The target was peptidyl-prolyl cis-trans isomerase C from Poriferisphaera corsica, a member of an enzyme class that interconverts the cis and trans forms of peptide bonds preceding proline. Its binding site combined a largely hydrophobic pocket with an adjoining, more polar surface of helix and loop. The binder was a nanobody of 126 residues, numbered here sequentially along the chain rather than by an antibody scheme. All structures and changes in binding were computed, not measured.

Target sequence: MARAVASHILVSTEAEALELKKEIDAGVSSFADLAKQKSQCPSGRAGGSLGEFGQGDMVPEFDAVVFGDIELGKVSEPVKTQFGYHLLIVEKRIG

Starting nanobody: QVQLQESGGGLVQAGGSLRLSCAASERLDSDYIMGWFRQGPGKEREFAAAISWYRGSTYYADSVKGRFTISRDNDKNTVYLQMNSLKPDDTAVYYCAAGRMYPPLGGIRPDQFTYWGQGTQVTVSS

The predicted pose of the binder on its target:
């Protein structure tokens, strides 16, 4: 059963997610600092860390990106879920 | 042991409004999400609306977006569901629920919630 370690930032709009992604990609702000400042998820207190989880543990849209082809360490495009828009980073995939 | 007490259900004509309240017997920490599920005749219990104690973000099922508004009163450990433009399809028992949730983990499903109210009937007549 596949597993992953990942982090995310949850915001309400795609526009806000894209703005945060630009800041991170440009090196202006760190992913962890923006998670603490902006994320609507309590994981933001820990820089957005979700720890280790199994394939299927997350909602389908998020799961598909984590266990898809995204390069480790790369900040995703905004991922829409029932909760809003996520930026995510996969730190590793196991198994 | 957290107890949830709903109020505000009843009978209303289509197009009308109702406001549900749900009070928790104890202060919930900021990691809780609190809101409503509903179960219509012959259907599974489905998510309707929820609000996070962490920064107050709100979540809605597509079927209620724009018509229902969830809010909270932190001092009273209470959430409110304002239901406007009600339709017969909104007829259901509405259950208040609270659970520890970290989006996107687990989704918003009944089995993710620890505390439940007894339910309040909302009936929308044509």
């Amino acid at each position: 059963m596949a597993r992953a370690v990942a982090s995310h930032i949850l915001v309400s709009t795609e526009a806000e997610a894209l703005e945060l992604k630009k800041e991170i990609d440009a090196g202006v702000s760190s992913f962890a600092d923006l998670a603490k400042q902006k994320s609507q998820c309590p994981s933001g207190r820990a820089g957005g860390s979700l720890g280790e989880f199994g394939q299927g543990d997350m909602v389908p849209e998020f799961d598909a990106v984590v266990f898809g082809d995204i390069e480790l360490g790369k900040v995703s495009e905004p991922v829409k879920t029932q909760f809003g828009y996520h930026l995510l980073i996969v730190e590793k995939r196991i198994g | 042991q957290v107890q949830l007490q709903e109020s505000g259900g009843g009978l209303v004509q289509a197009g009308g409004s109702l406001r549900l309240s749900c009070a928790a017997s104890e202060r919930l920490d900021s990691d809780y999400i609190m809101g409503w599920f509903r179960q219509g005749p012959g259907k599974e219990r489905e998510f309707a609306a929820a609000i996070s104690w962490y920064r107050g973000s709100t979540y809605y099922a597509d079927s209620v977006k724009g018509r229902f508004t969830i809010s909270r009163d932190n001092d009273k450990n209470t959430v409110y569901l304002q239901m406007n433009s009600l339709k017969p399809d909104d007829t259901a028992v509405y259950y208040c629920a609270a659970g520890r949730m970290y989006p996107p983990l687990g989704g918003i499903r009944p089995d993710q919630f620890t505390y439940w109210g007894q339910g309040t009937q909302v009936t929308v007549s044509s």

In the starting model, the binder's CDR3 loop lay in the pocket, among target residues Leu10, Leu50, Met58, Phe62 and Phe83, while CDR1 and CDR2 met the stretch from Lys36 to Arg45. Each design was made from, and compared with, the best one so far, called the parent sequence.

The first design changed Ile108 to Glu in CDR3. The isoleucine had rested against target Phe83, with its backbone hydrogen-bonded to Gln82. The mutation was predicted to reduce binding and was not kept. Glutamate still hydrogen-bonded to Gln82 but left Phe83, and binder Gly106 lost its backbone bond to target Asp57. A carboxylate was probably a poor substitute for hydrocarbon beside an aromatic ring.

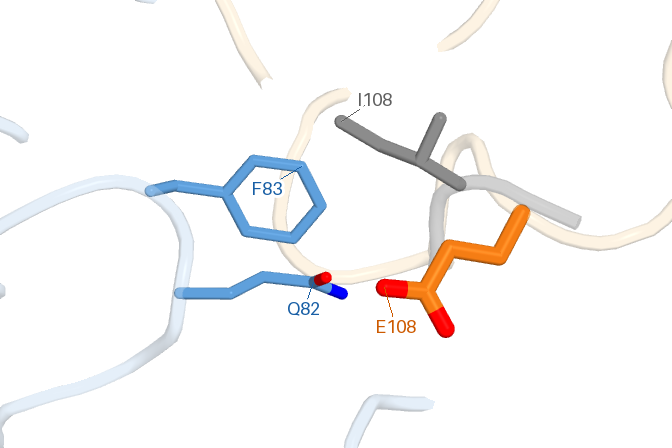
Ile108 to Glu beside target Gln82 and Phe83, with the old side chain gray, the new one orange and target residues blue. Each close-up shows one of several predicted models, with close polar atoms joined by dashes; the discussion ignores those that don't recur across predictions.

The next design combined Ser30 to Gly in CDR1 with Arg55 to Leu in CDR2. The serine had hydrogen-bonded to target Arg45, and the arginine to the backbone of Lys36 and Ser39. This binder was predicted to engage the target far less tightly than the parent sequence and was discarded. It could not be placed reliably on the target, so its contacts were unknown. Neither new side chain can form hydrogen bonds, a plausible cause that could not be assigned to one position.

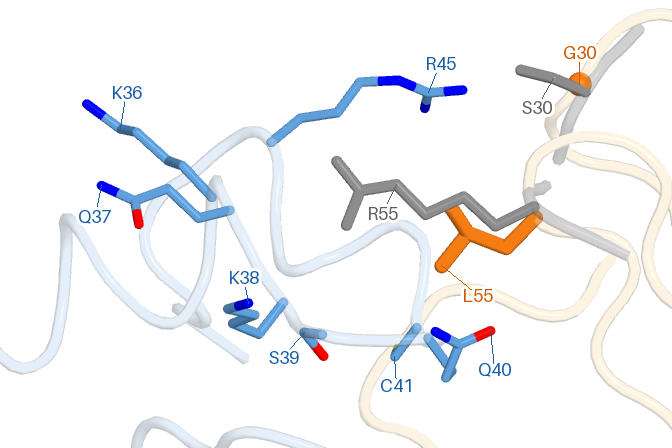
Arg55 to Leu and Ser30 to Gly, laid onto the earlier pose, with target Lys36 through Cys41 and Arg45.

Ser57 to Pro in CDR2 was paired with Pro103 to Arg in CDR3. The serine had only grazed target Gln40, whereas the proline lay against Leu10 and Phe83 and made a backbone hydrogen bond to His8. The pair weakened modelled binding and was dropped. Pro57 settled against Gln40, while Arg103 turned to Met58 and Leu50, bonding to the latter's backbone. Neighboring CDR3 residues lost contacts with target Leu50 and Asp57, suggesting that exchanging a rigid ring for a long, charged chain had disturbed the loop.

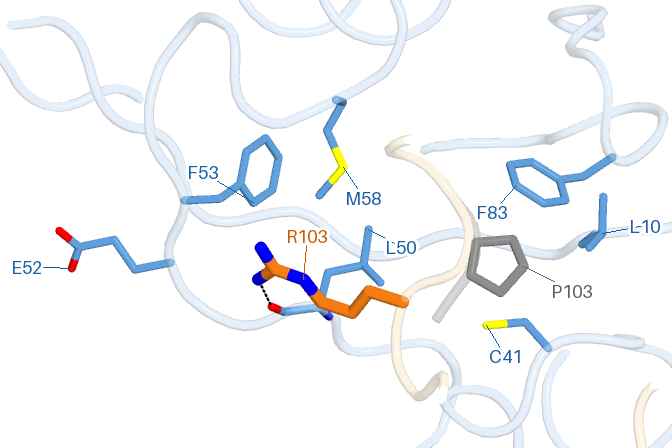
Pro103 to Arg among target residues including Leu10, Leu50, Met58 and Phe83.

Another design carried Ser30 to Asp and Ile108 to Leu, altering the binder's hydrogen bond to target Arg45 and its contacts with Gln82 and Phe83. With both in place, predicted binding rose, and this became the parent sequence. Asp30 formed a salt bridge with Arg45. Leu108 preserved the backbone bond and the contact with Phe83, and also leaned against Gln82. Charge pairing or a better hydrophobic fit could have been responsible.

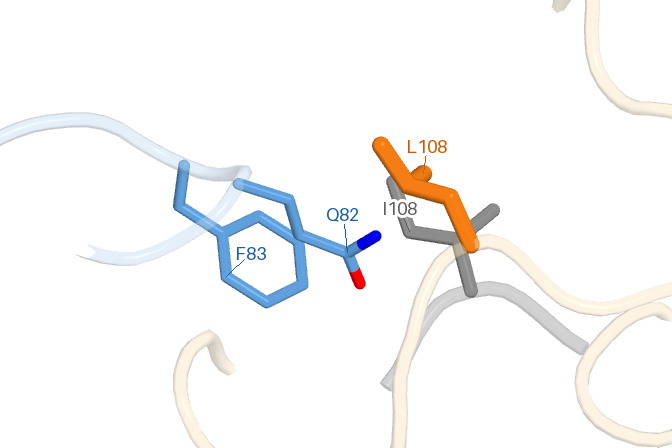
Ile108 to Leu next to target Gln82 and Phe83.

Met101 to Phe then changed a CDR3 residue that lay against target Phe83. With this mutation, the binder was computed to hold the target more firmly, and Phe101 joined the parent sequence. It touched the same target residue, while binder Leu108 no longer leaned on Gln82. A rigid aromatic ring probably complemented Phe83 better than flexible methionine had.

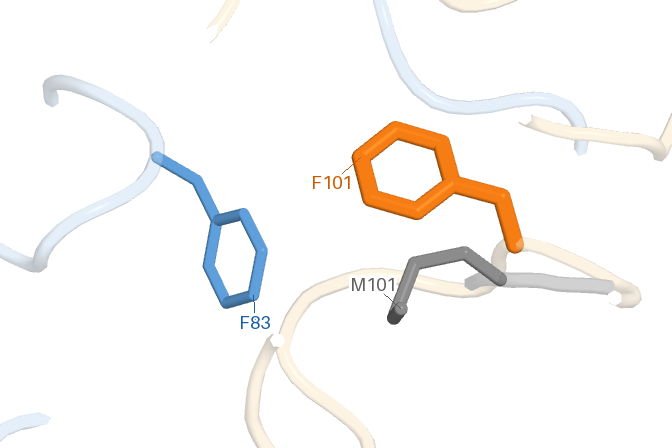
Met101 to Phe beside target Phe83.

Tyr54 to Val in CDR2 came together with Leu105 to Lys in CDR3. The tyrosine had spanned target Gln40, Cys41, Pro42 and Arg45, and the leucine had touched Asp57 and Met58. Predicted affinity trailed that of the parent sequence, which was retained. Val54 reached only Pro42, and Lys105 touched Met58 without pairing with Asp57. The binder's Asp30 salt bridge and Gly106 backbone bond also disappeared. Loss of the broad ring was a likely contributor, though the lysine may have shared the cost.

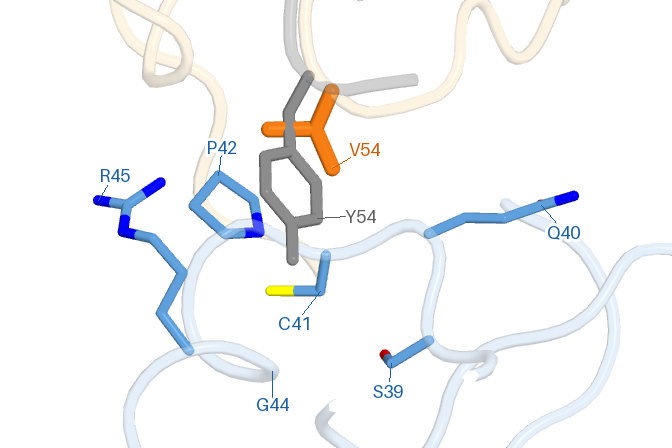
Tyr54 to Val with target Gln40, Cys41, Pro42 and Arg45.

Tyr54 to Arg, made alone, replaced the same ring lying across target Gln40 to Pro42 and Arg45. It was predicted to reduce binding greatly and was rejected. Arg54 touched Cys41 and Pro42 and bonded to the Cys41 backbone, and binder Arg55 and Ser57 gained contacts with Gln40. However, the new positive charge sat close to target Arg45. Repulsion, added to the loss of the flat aromatic surface, probably outweighed the new contacts.

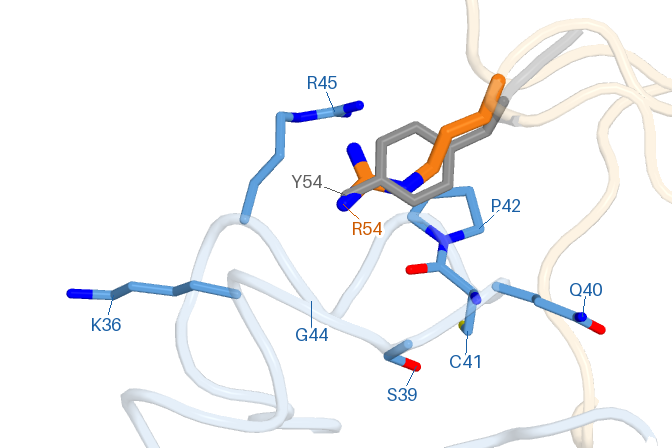
Tyr54 to Arg near target Cys41, Pro42 and Arg45.

Asp30 to Glu lengthened a CDR1 side chain that formed a salt bridge with target Arg45. The resulting binder was expected to engage the target about as tightly as the parent sequence, so Asp30 stayed. Glutamate made the same salt bridge, presumably because the flexible arginine could accommodate either length.

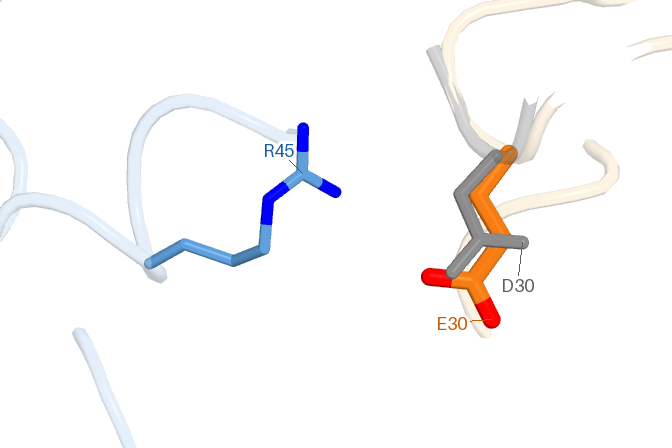
Asp30 to Glu opposite target Arg45.

Asp31 to Thr changed the neighboring binder residue, which also paired with target Arg45. It left computed binding essentially as it was and was not adopted. Threonine gave up the salt bridge and merely brushed Pro42. The ion pair apparently contributed little, perhaps because binder Asp30 offered another acid nearby.

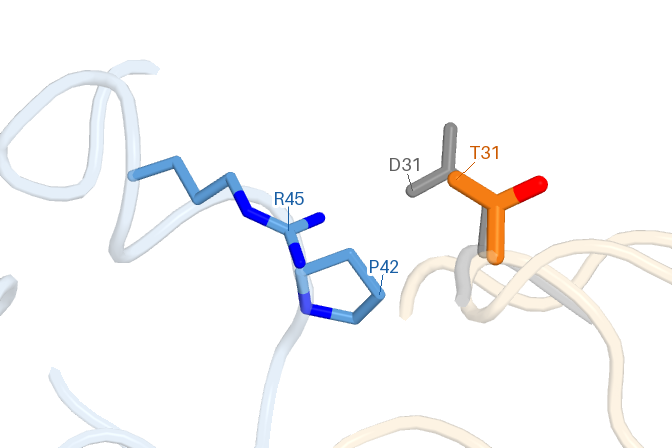
Asp31 to Thr near target Pro42 and Arg45.

Asp31 to Trp was combined with Arg55 to Gln. The aspartate had paired with target Arg45, and the arginine had hydrogen-bonded to the backbone of Lys36, Gln37 and Ser39. Predicted binding fell sharply, and the parent sequence stood. Trp31 rested on Pro42, while Gln55 reached only Ser39. Since the Asp31 salt bridge had been dispensable, suspicion fell on the loss of Arg55, whose guanidinium group suits the exposed carbonyls at a helix end. The bulk of tryptophan remained another possible cause.

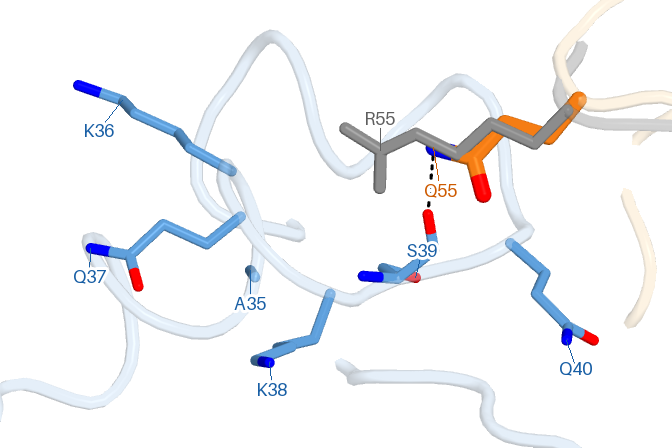
Arg55 to Gln beside target Ala35 through Gln40.

Tyr54 to Val appeared again, now with Leu108 to Tyr. These positions had covered the target's Gln40 to Arg45 patch and its Gln82 and Phe83 loop, respectively. The binder was modelled as holding the target far less firmly, and neither mutation was kept. No dependable binding position emerged, so contacts could not explain the result. Altering both sides of the interface at once may have been too disruptive.

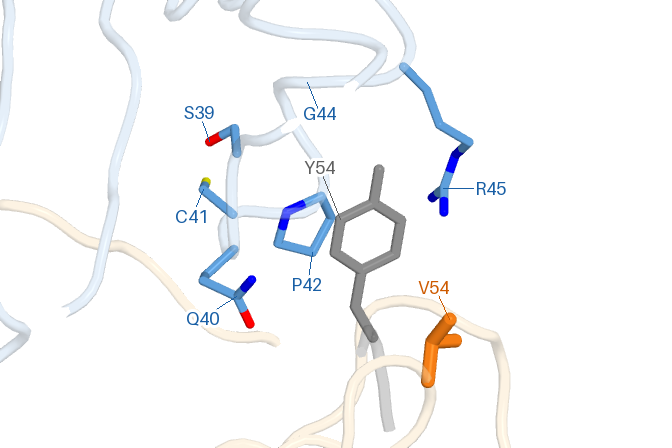
Tyr54 to Val, laid onto the earlier pose, with target Gln40, Cys41, Pro42 and Arg45.

A further design joined Asp30 to Asn with Leu105 to Phe. The aspartate had bridged to target Arg45, and the leucine had lain against Asp57 and Met58. Predicted affinity roughly equalled that of the parent sequence, which remained unchanged. Asn30 only skimmed Pro42 and Arg45. Phe105 kept the leucine's partners and added target Phe53, while binder Gly106 lost its backbone bond. Either these changes were all minor or they offset one another.

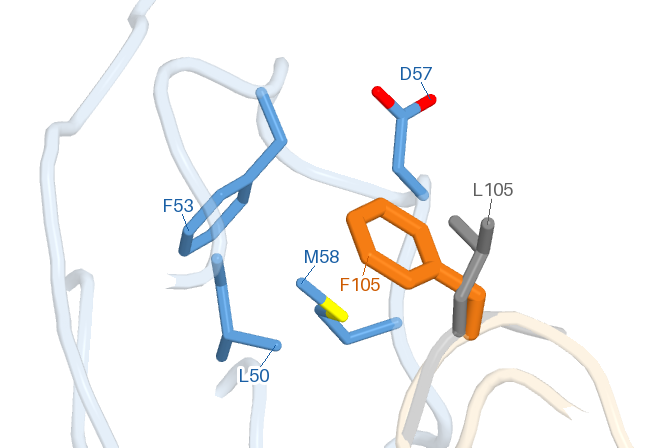
Leu105 to Phe among target Leu50, Phe53, Asp57 and Met58.

Asp29 to Ser in CDR1 accompanied a return to Pro103 to Arg. The aspartate had no persistent target contact, whereas the proline touched Leu10, Cys41 and Phe83 and bonded through its backbone to His8. The pair was predicted to reduce binding and was set aside. Neither new residue held a stable contact. The surrounding loop gained contacts with target Pro42, Ser43 and Phe83 but lost others with Leu50 and Asp57. Both Arg103 designs thus suggested that this hydrophobic spot preferred proline, although neither isolated the mutation.

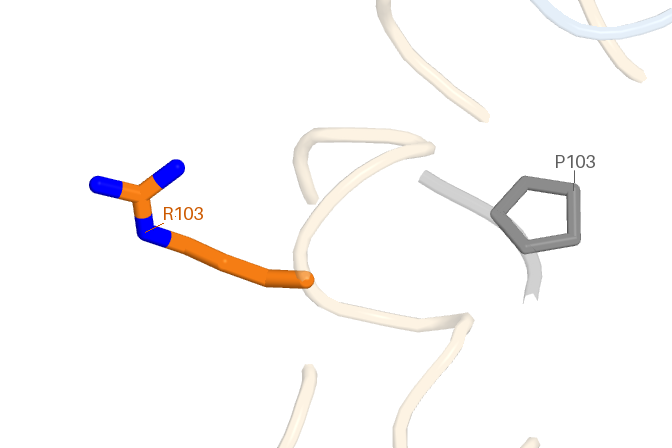
Pro103 to Arg, with the old binder laid onto the new pose and no target residue close enough to be drawn.

Pro104 to Ala changed a CDR3 residue nestled among target His8, Leu50, Met58, Phe62 and His86, with its backbone hydrogen-bonded to that of Val59. In the prediction, this binder engaged the target about as tightly as the parent sequence, and it did not replace it. Alanine retained the Val59 bond and touched Phe62. Binder Phe101 gained target Pro42, while other CDR3 contacts with His8 and Asp57 vanished. The backbone bond may have mattered more than filling the pocket.

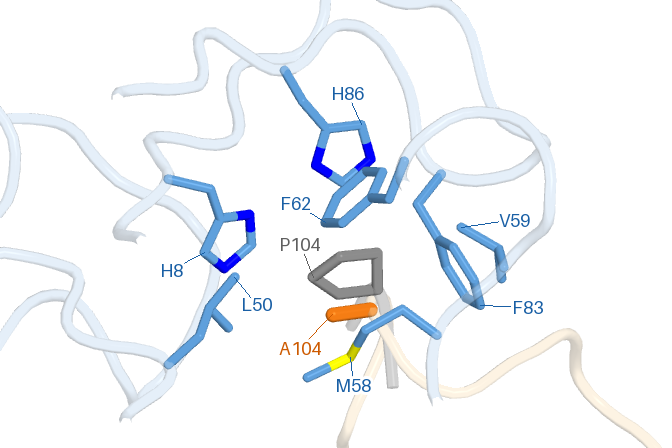
Pro104 to Ala among target His8, Leu50, Met58, Val59, Phe62, Phe83 and His86.

Pro104 to Ala was next combined with Tyr102 to Arg. The proline had occupied the pocket just described, while the adjacent tyrosine only grazed target Cys41 and Pro42. Together the mutations strengthened predicted binding, and both entered the parent sequence. Ala104 touched Leu50 and Phe62 and kept the Val59 bond. Binder Phe101 again reached Pro42, while the Asp30 salt bridge, the Pro103 bond to His8 and the Leu105 contact with Asp57 were lost. Because alanine alone had been neutral, the gain pointed to Arg102, at least alongside Ala104. It had no lasting target contact, however, so the contacts left its benefit unexplained.

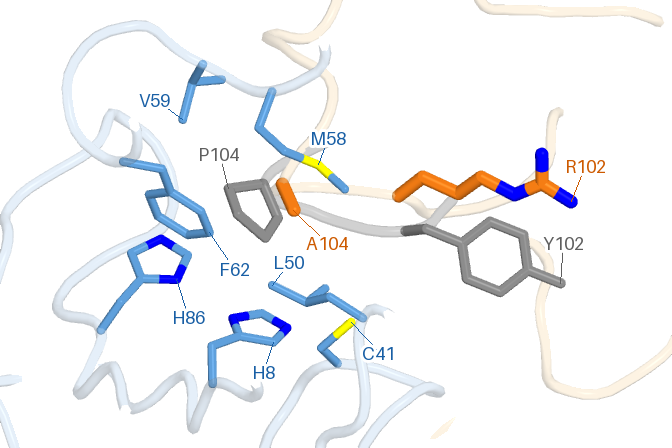
Pro104 to Ala and Tyr102 to Arg, with target residues including Cys41, Leu50, Val59 and Phe62.

Tyr54 to Ile was paired with Leu108 to Trp. The tyrosine had covered its usual patch, now also hydrogen-bonding to the backbone of target Arg45, and the leucine had touched Phe83. Computed binding fell steeply, and the design was discarded. Ile54 reached only Pro42 and Arg45, while Trp108 contacted Phe83 and Gln82, with a backbone bond to the latter. The missing tyrosine was the likelier cause, in line with its other replacements, though a cost from tryptophan could not be excluded.

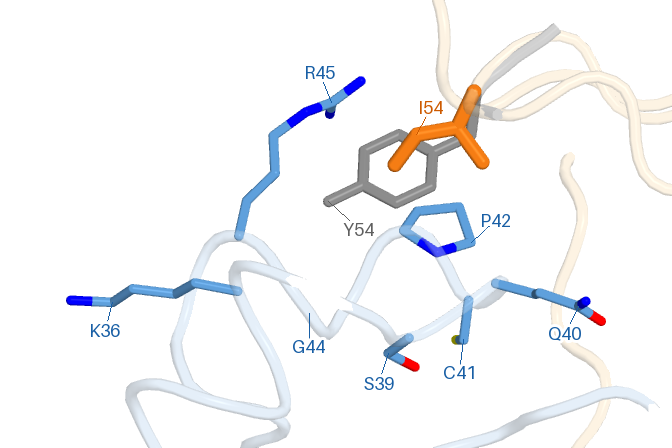
Tyr54 to Ile with target Gln40, Cys41, Pro42 and Arg45.

Gln112 to Arg changed a CDR3 residue with no regular target contact. The binder was predicted to hold the target about as firmly as before, and Gln112 was retained. Arginine likewise found no partner, so its charge probably lay too far away to matter.

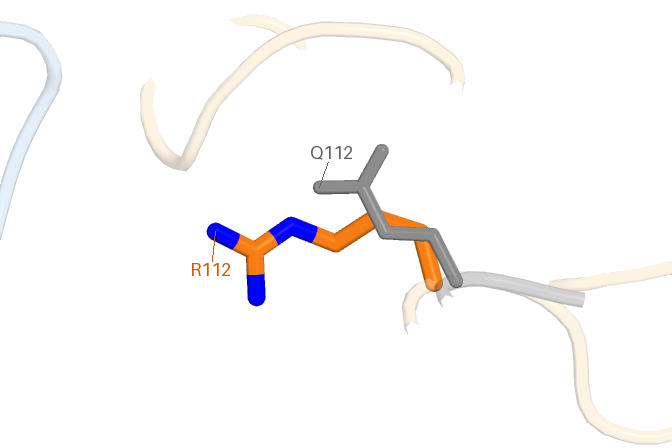
Gln112 to Arg, with no target residue close enough to be drawn.

The best design overall carried Ser30 to Asp, Met101 to Phe, Tyr102 to Arg, Pro104 to Ala and Ile108 to Leu. It was predicted to bind far better than the starting nanobody, with a confidently modelled interface.

Final nanobody: QVQLQESGGGLVQAGGSLRLSCAASERLDDDYIMGWFRQGPGKEREFAAAISWYRGSTYYADSVKGRFTISRDNDKNTVYLQMNSLKPDDTAVYYCAAGRFRPALGGLRPDQFTYWGQGTQVTVSS

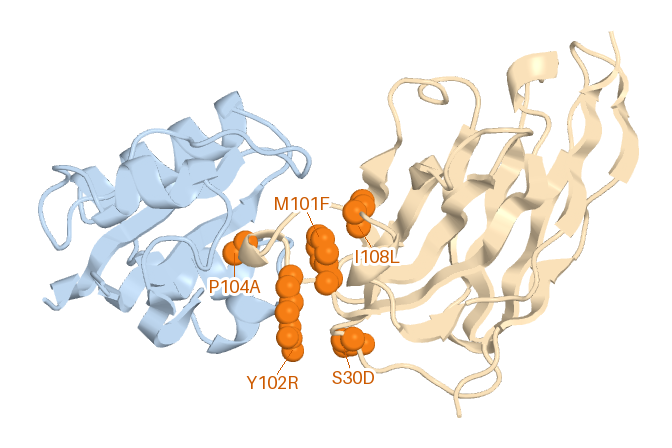
The final complex, with the target pale blue, the binder pale orange and side chains that differ from the start shown as orange spheres.

Taken together, the predictions favored a binder that covered target Phe83 with nonpolar surface, supplied by Tyr59, Phe101, Pro103 and Leu108, with phenylalanine preferred to methionine at position 101. In the pocket, binder position 104 could be proline or alanine, both bonding to the backbone of target Val59, and a hydrophobic residue at 105 suited Met58. Arginine was favored at 102 alongside Ala104, for no evident structural reason.

On the polar side, the predictions favored binder Tyr54 across target Gln40, Cys41, Pro42 and Arg45, and binder Arg55 against the backbone of Lys36, Gln37 and Ser39. Acids at binder positions 30 and 31 suited target Arg45, but neither salt bridge appeared essential. The changes to avoid were a positive charge at 54 and an acid at 108 and, on the less certain evidence of paired mutations, branched aliphatic residues at 54, loss of Arg55 and arginine in place of Pro103.